A nanobody against a bacterial S4 domain

The target is a bacterial protein containing an RNA-binding S4 domain. The site comprises its N-terminal residues and a stretch of strands and loops toward its C-terminus, with a small contribution from a helix.

Target sequence: MNFTIEGEWIELCQLLKACNLCESGGAAKTLIQGGLVLVDGSVEQRRRKKIYPGQTVLCKDICITTK

Starting nanobody: EVQLVESGGGLVQPGGSLRLSCAASGRTSSLAMMAWFRQAPGQEREFVAGILIIGGKTLYADSVRGRFTNSRDNSKNTLYLQMNSLRAEDTAVYYCAAVDRGRIFRVRSASDYDYWGQGTLVTVSS

Predicted starting complex, target first:
Amino acid sequence: MNFTIEGEWIELCQLLKACNLCESGGAAKTLIQGGLVLVDGSVEQRRRKKIYPGQTVLCKDICITTK
Amino acid sequence: EVQLVESGGGLVQPGGSLRLSCAASGRTSSLAMMAWFRQAPGQEREFVAGILIIGGKTLYADSVRGRFTNSRDNSKNTLYLQMNSLRAEDTAVYYCAAVDRGRIFRVRSASDYDYWGQGTLVTVSS
């Protein structure tokens, strides 16, 4: 399955929802603030972190590589 | 197009060590992840270890954690698997695999990987 960012960036919480890793902003917030999401190999806890093309997000053994 | 070529397999006694190499060539700048899978006779390919290209995060199957070390030489586009404390159950064909950027994939699912090598046989003798 492919993923392409349609703007300049997408917020991390929106990315998780768009990829069906969670069903709501609240669920996304819980995953992110709980330390369960890695961005480019490091834990990211800011749910509104901007994710740009060429980054890698890992959550629940699902890897999202953006372009 | 990416080509993956594994090497370093062989016969080793229980408790021994081997180091596998996977040389990547072609459009390697497009890769998001490189990983090792293995397949024993009569079994499906199973995830062993992987490295996210961006950030260098390494992931391991529980069965090899603490015994195997995955590393990558960025200058040579080569993935290594150092296998220590080998056991009979580690006997398998080991495959190098990779995923392009712009993908959503399950890290431990072989069916989600885009590129595969031909494999290298590791036999841990009884």

The structures are computed, and every verdict on binding comes from a predicted score for the interface, with nothing measured. Numbering is sequential along each chain, without antibody conventions. Each step makes one or two swaps in the parent sequence, the best nanobody so far. Residues belong to the binder unless marked as the target's.

1. Ile104Leu changes a CDR3 residue that rests against target Met1, Phe3, Cys19 and Ile64. The variant scores below the parent sequence and is dropped. Leucine reaches target Ile62 but loses Phe3, and its neighbors Gly102 and Arg103 each lose a hydrogen bond. Moving the side chain's branch outward probably fits this hydrophobic patch less well and disturbs the loop.

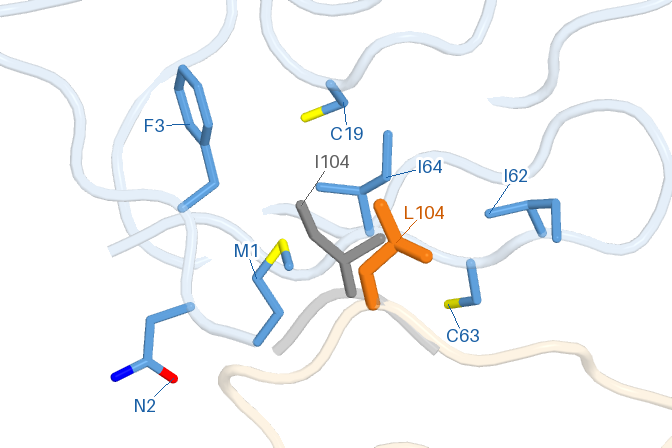
Ile104Leu near target Met1, Phe3, Cys19, Ile62 and Ile64, with the old side chain gray, the new one orange and the target blue. Here and below, any dashes link polar atoms that lie close in one sampled model; a bond that most other predictions lack is treated as absent in the text.

2. Arg103Gln and Ile104Glu come together. Arg103 hydrogen-bonds to target Met1 and Thr65, while Ile104 occupies the hydrophobic patch. The pair scores far below the parent, and no reliable binding arrangement is predicted. Burying glutamate among nonpolar groups is a plausible cause, though the swaps cannot be separated.

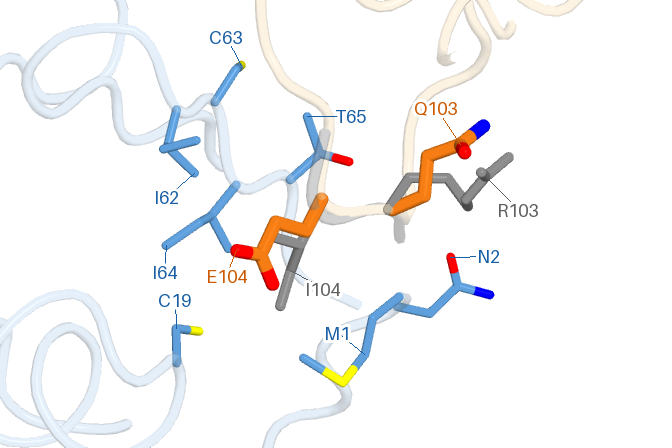
Arg103Gln and Ile104Glu, with target Met1, Cys19, Ile64 and Thr65.

3. Gly55Arg adds a long side chain to CDR2, where glycine only grazes target Asp40. The score falls far below the parent's. Arginine lies against that aspartate without forming a salt bridge. The contacts do not explain the drop, but the loop may need a backbone shape that glycine adopts easily.

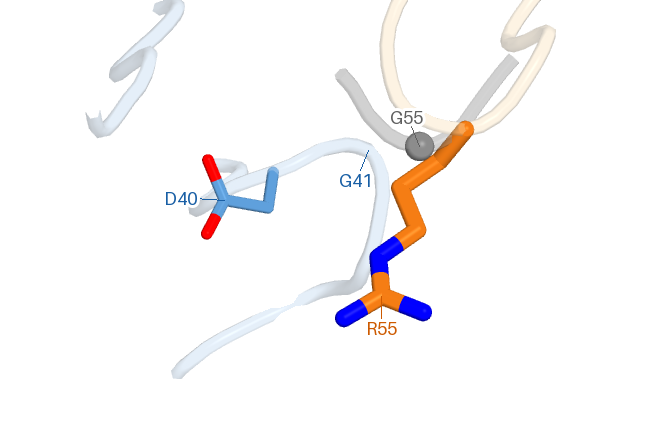
Gly55Arg beside target Asp40 and Gly41.

4. Leu59Asp replaces a CDR2 leucine that leans on target Leu58. This scores below the parent. The aspartate gives up that contact and sits near target Asp61, so lost hydrophobic packing and charge repulsion may both contribute.

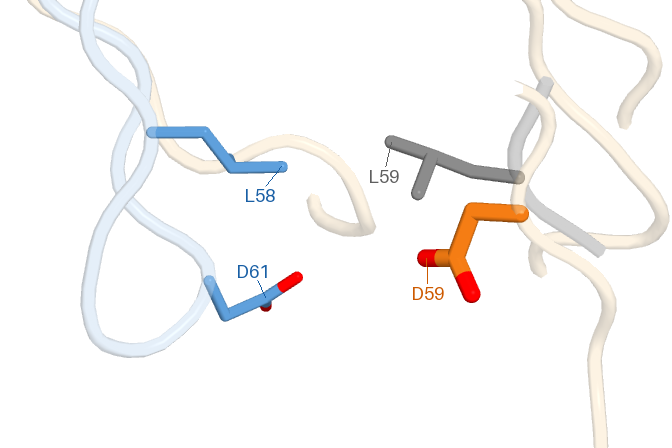
Leu59Asp with target Leu58 and Asp61.

5. Phe105Leu and Arg106Lys alter adjacent CDR3 residues. Phe105 touches target Cys63 and pairs with its backbone, and Arg106 lies against target Ile62. The result is about level with the parent, which stays. Both replacements keep those contacts, while Asp100 gains a hydrogen bond to target Thr65 and Arg103 meets target Asn2. Similar side chains seem able to do the same jobs here.

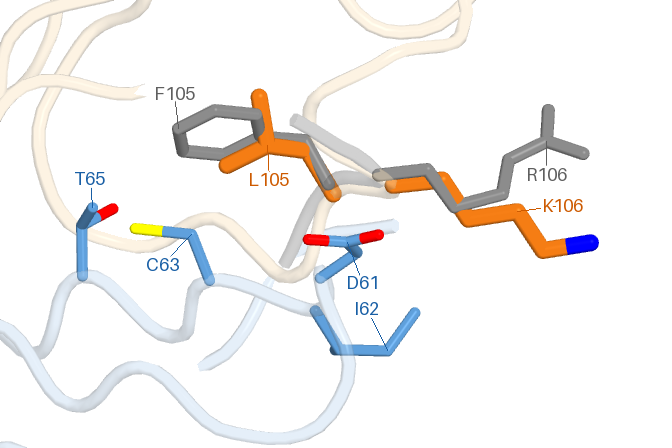
Phe105Leu and Arg106Lys near target Asp61, Ile62, Cys63 and Thr65.

6. Ile54Lys changes a CDR2 residue touching target Asp40, and Val107Phe changes a CDR3 residue paired with the backbone of target Asp61. Together they score above the parent and are carried forward. Lys54 forms a salt bridge with target Asp40 and hydrogen-bonds to the backbone of target Gly54. Phe107 keeps the backbone pairing and covers target Leu58, Asp61 and Cys63. Leu52 also reaches target Cys63, while Leu59 slips away from target Leu58. Either the matched charge or the broader nonpolar contact could account for the gain.

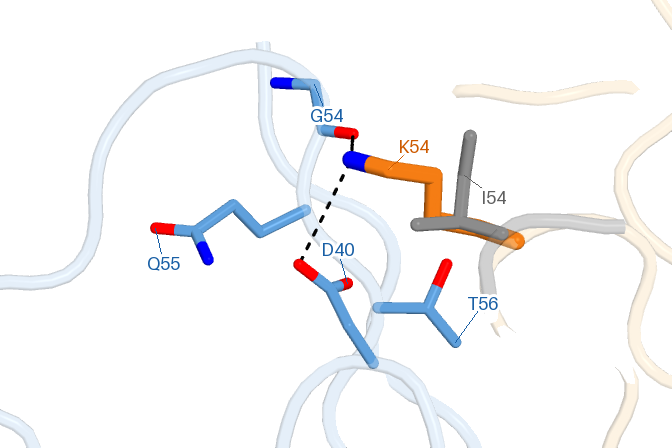
Ile54Lys with target Asp40, Gly54, Gln55 and Thr56.

7. Ala32Asn in CDR1 and Arg101Thr in CDR3 replace residues that now only brush target Thr65. The score is essentially unchanged, and neither swap is kept. Asn32 hydrogen-bonds to target Thr56 and contacts Thr65, and Thr101 meets target Lys67, but Leu52 loses target Cys63. The gains and losses may simply cancel.

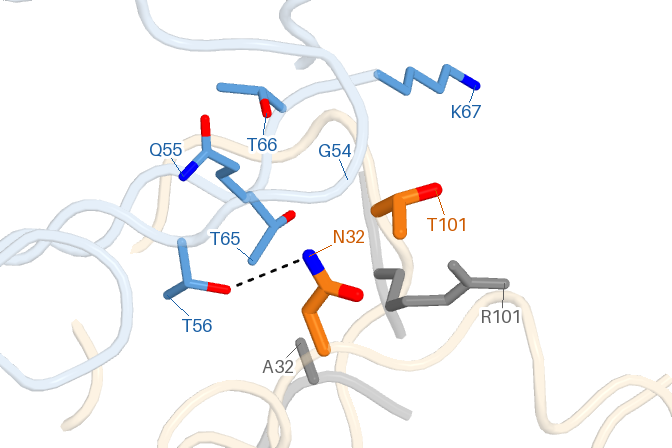
Ala32Asn and Arg101Thr near target Thr56, Thr65 and Lys67.

8. Phe105Ser removes the ring beside target Cys63, and Arg108Pro removes a salt bridge to target Asp61. This combination lands far below the parent, and the prediction cannot place the nanobody with confidence. Serine offers little nonpolar surface, while proline lacks the charge and restricts the backbone, so either could undermine CDR3.

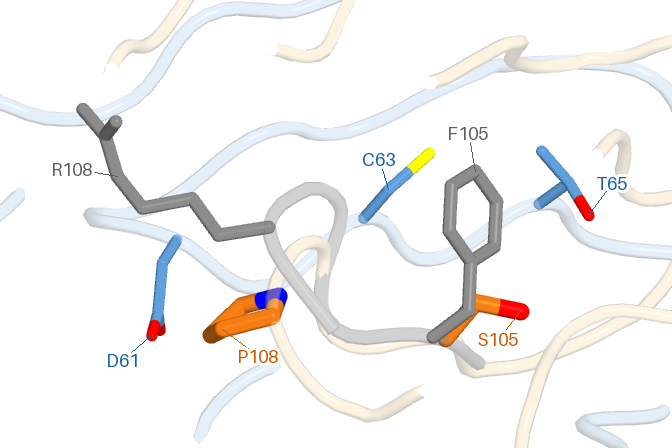
Phe105Ser and Arg108Pro with target Asp61, Cys63 and Thr65.

9. Leu59Met revisits a residue now in only faint contact with target Leu58. It scores below the parent. Methionine's contact is just as faint, leaving the decline unexplained. Since aspartate also fares worse here, leucine's shape may help support the binder itself.

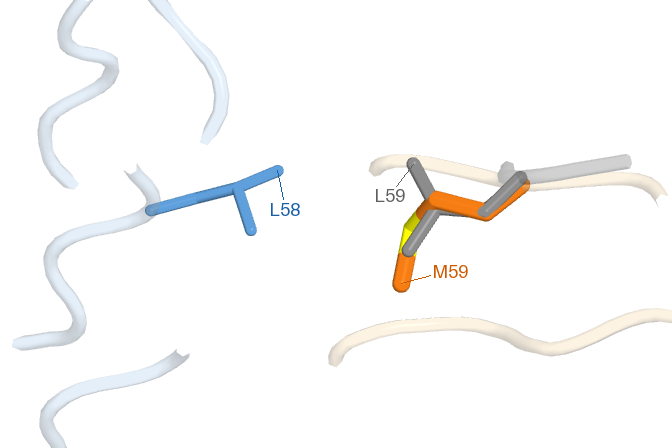
Leu59Met beside target Leu58.

10. Arg106Lys, this time alone, changes the side chain lying on target Ile62. It roughly ties with the parent and is not retained. Lysine only skims target Asp61 and Ile62, suggesting that arginine's closer contact contributes little.

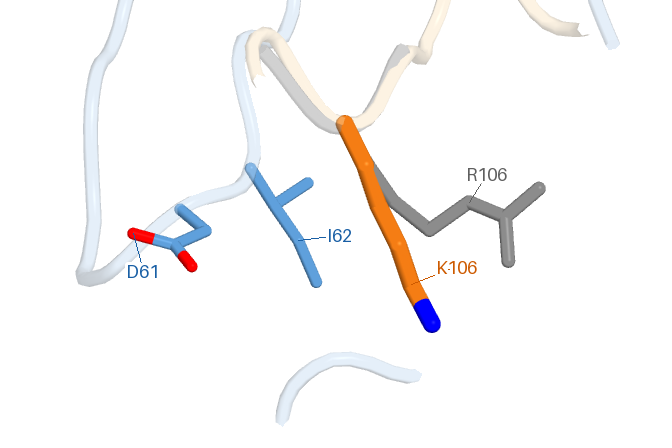
Arg106Lys near target Asp61 and Ile62.

11. Ile104Val trims one carbon from the residue touching target Met1, Phe3, Cys19 and Ile64. It scores far above the parent and takes its place. Valine loses target Phe3 but keeps the other contacts, including the backbone hydrogen bond to target Met1, so added contacts cannot explain the gain. Unlike leucine, valine branches next to the backbone, which suits an extended strand, and it is smaller than isoleucine. The patch probably prefers this compact shape.

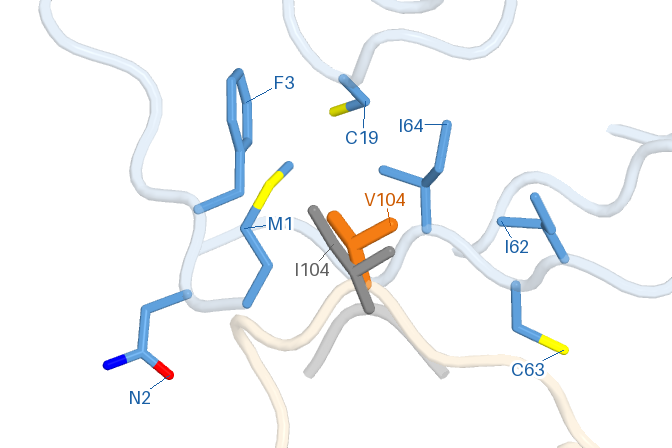
Ile104Val among target Met1, Phe3, Cys19 and Ile64.

12. Leu52Tyr and Phe107Lys change two residues that share target Leu58 and Cys63, with Leu52 also touching target Thr56 and Phe107 target Asp61. The outcome is far below the parent. Neither new residue holds a consistent contact, Lys54 loses its salt bridge, and Lys57 leaves target Leu38. Extra bulk, a charge on nonpolar surface, or both probably dislodge the nanobody.

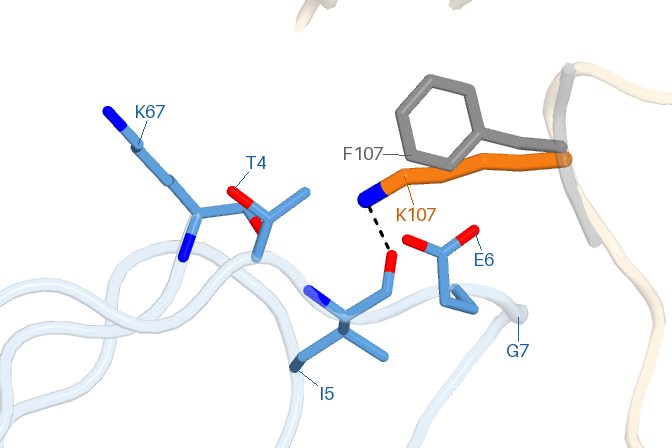
Phe107Lys, with the old binder overlaid on the new pose, near target Thr4, Ile5, Glu6, Gly7 and Lys67.

13. Ala32Gly removes a methyl group that currently rests on target Thr65. The variant scores above the parent and becomes the new parent sequence. Glycine itself hardly meets the target, but Lys54 gains a backbone hydrogen bond with target Thr56, Asp100 gains one with target Thr65, and Lys57 reaches target Leu58. Arg108 loses some contact with target Asp61 but keeps its salt bridge. Extra room or flexibility may let the neighboring loops settle closer.

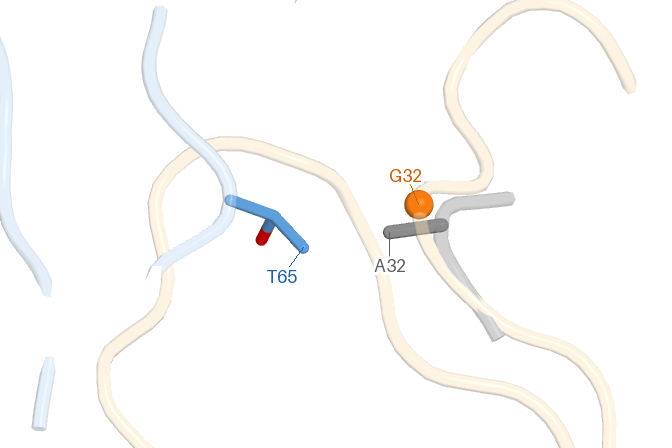
Ala32Gly beside target Thr65.

14. Arg101Tyr changes a residue loosely near target Gly54 and Thr65 through Lys67. Its companion, Arg103Val, changes one that touches target Asn2 and hydrogen-bonds to target Met1 and Thr65. The pair scores far below the parent. Tyr101 bonds to the backbone of target Gly54, Gln55 and Thr66, yet Val103 loses the bond to target Met1, and Lys54 loses its hold on target Asp40 and Thr56. Tyrosine may displace the lysine, although neither swap is tested alone.

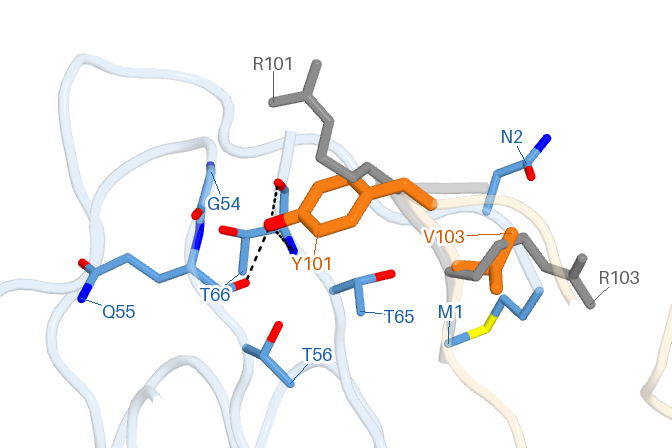
Arg101Tyr and Arg103Val with target Met1, Asn2, Gly54, Gln55, Thr65 and Thr66.

15. Leu52Pro replaces the leucine spanning target Thr56 and Cys63. Its score comes in below the parent's. Proline reaches only target Thr56, Phe107 loses target Cys63, and Lys57 loses target Leu38 and Leu58. Leucine appears to have the right size and shape to hold this cluster together.

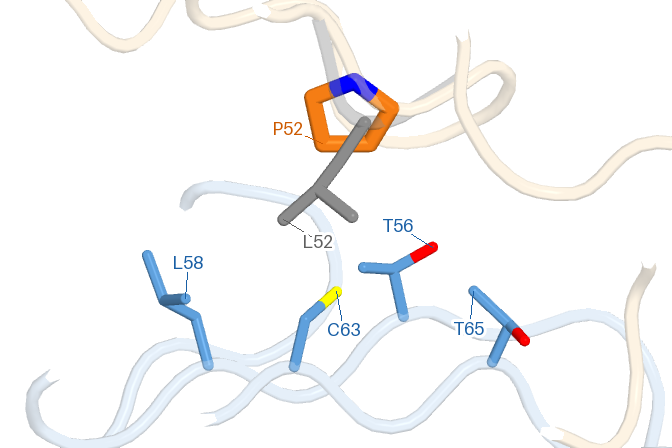
Leu52Pro near target Thr56, Leu58 and Cys63.

16. Gly32Tyr puts a ring where glycine lightly touches target Thr56 and Thr65. This scores far below the parent. Tyrosine contacts target Gly54, Gln55 and Thr65 through Lys67, and hydrogen-bonds to the backbone of target Thr66. Meanwhile Leu52, Lys54 and Lys57 each lose an interaction. The position seems to have room for something as small as asparagine, whereas a ring probably props CDR2 away.

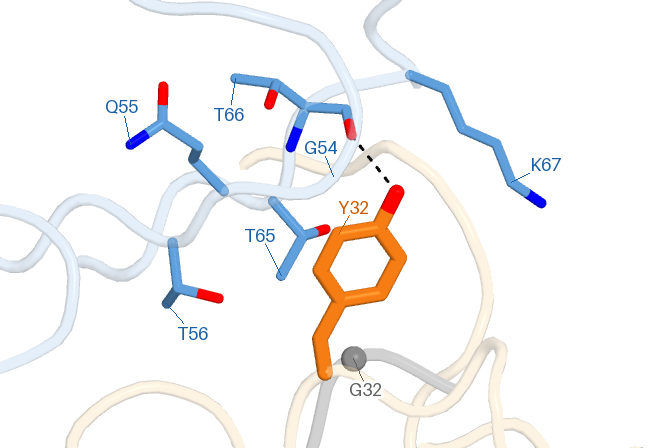
Gly32Tyr with target Gly54, Gln55, Thr65, Thr66 and Lys67.

17. Lys57Leu changes a residue lying across target Leu38 and Leu58, and Gly102Glu changes one whose backbone pairs with target Phe3 and Thr65. The double swap falls far below the parent. Leu57 touches target Gly41 instead, and Glu102 loses the pairing, only grazing target Asn2. Lys54 and Asp100 also lose hydrogen bonds. There may be no room for a side chain at 102, though Leu57 could share the blame.

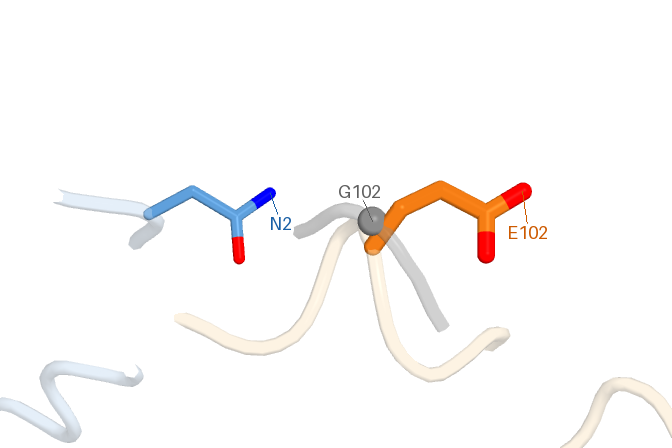
Gly102Glu, with the old binder overlaid on the new pose, beside target Asn2.

The best design comes from step 13 and carries Ala32Gly, Ile54Lys, Ile104Val and Val107Phe. It scores far above the starting nanobody, and its interface is predicted with confidence.

Final nanobody: EVQLVESGGGLVQPGGSLRLSCAASGRTSSLGMMAWFRQAPGQEREFVAGILIKGGKTLYADSVRGRFTNSRDNSKNTLYLQMNSLRAEDTAVYYCAAVDRGRVFRFRSASDYDYWGQGTLVTVSS

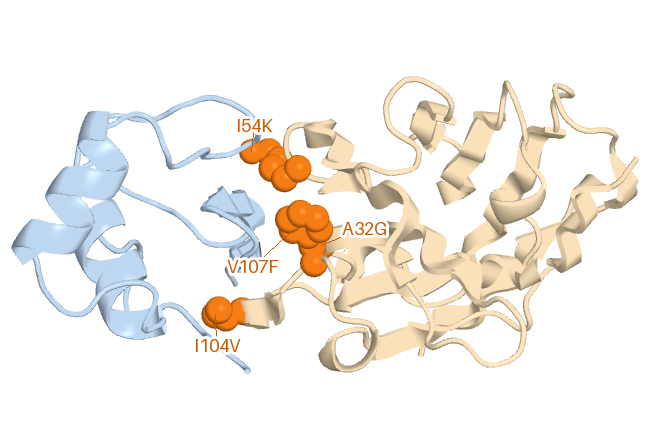
The final complex, with the target pale blue, the binder pale orange and side chains that differ from the start as orange spheres.

The predictions favor a CDR3 that lies along the target like an added strand, with residues 102 to 105 and 107 pairing with the backbone of target Met1, Phe3, Asp61, Cys63 and Thr65. Compact valine at 104 suits the patch formed by target Met1, Cys19 and Ile64, and gives the largest gain. The favored design keeps glycine at 102, nonpolar side chains at 105 and 107, and leucine at 52 near target Cys63. Lys54 and Arg108 meet target Asp40 and Asp61, while Lys57 spans target Leu38 and Leu58. Position 106 accepts arginine or lysine. Among the residues tried, glycine does best at 32 and 55, and leucine at 59.

The predictions disfavor bulk at 32 or 55, leucine at 104, proline at 52 and negative charge near target Asp61. Paired swaps also caution against charged side chains at 102, 104 or 107. Above all, they argue against gaining local contacts at the expense of the CDR3 backbone pairing or the fit of CDR2.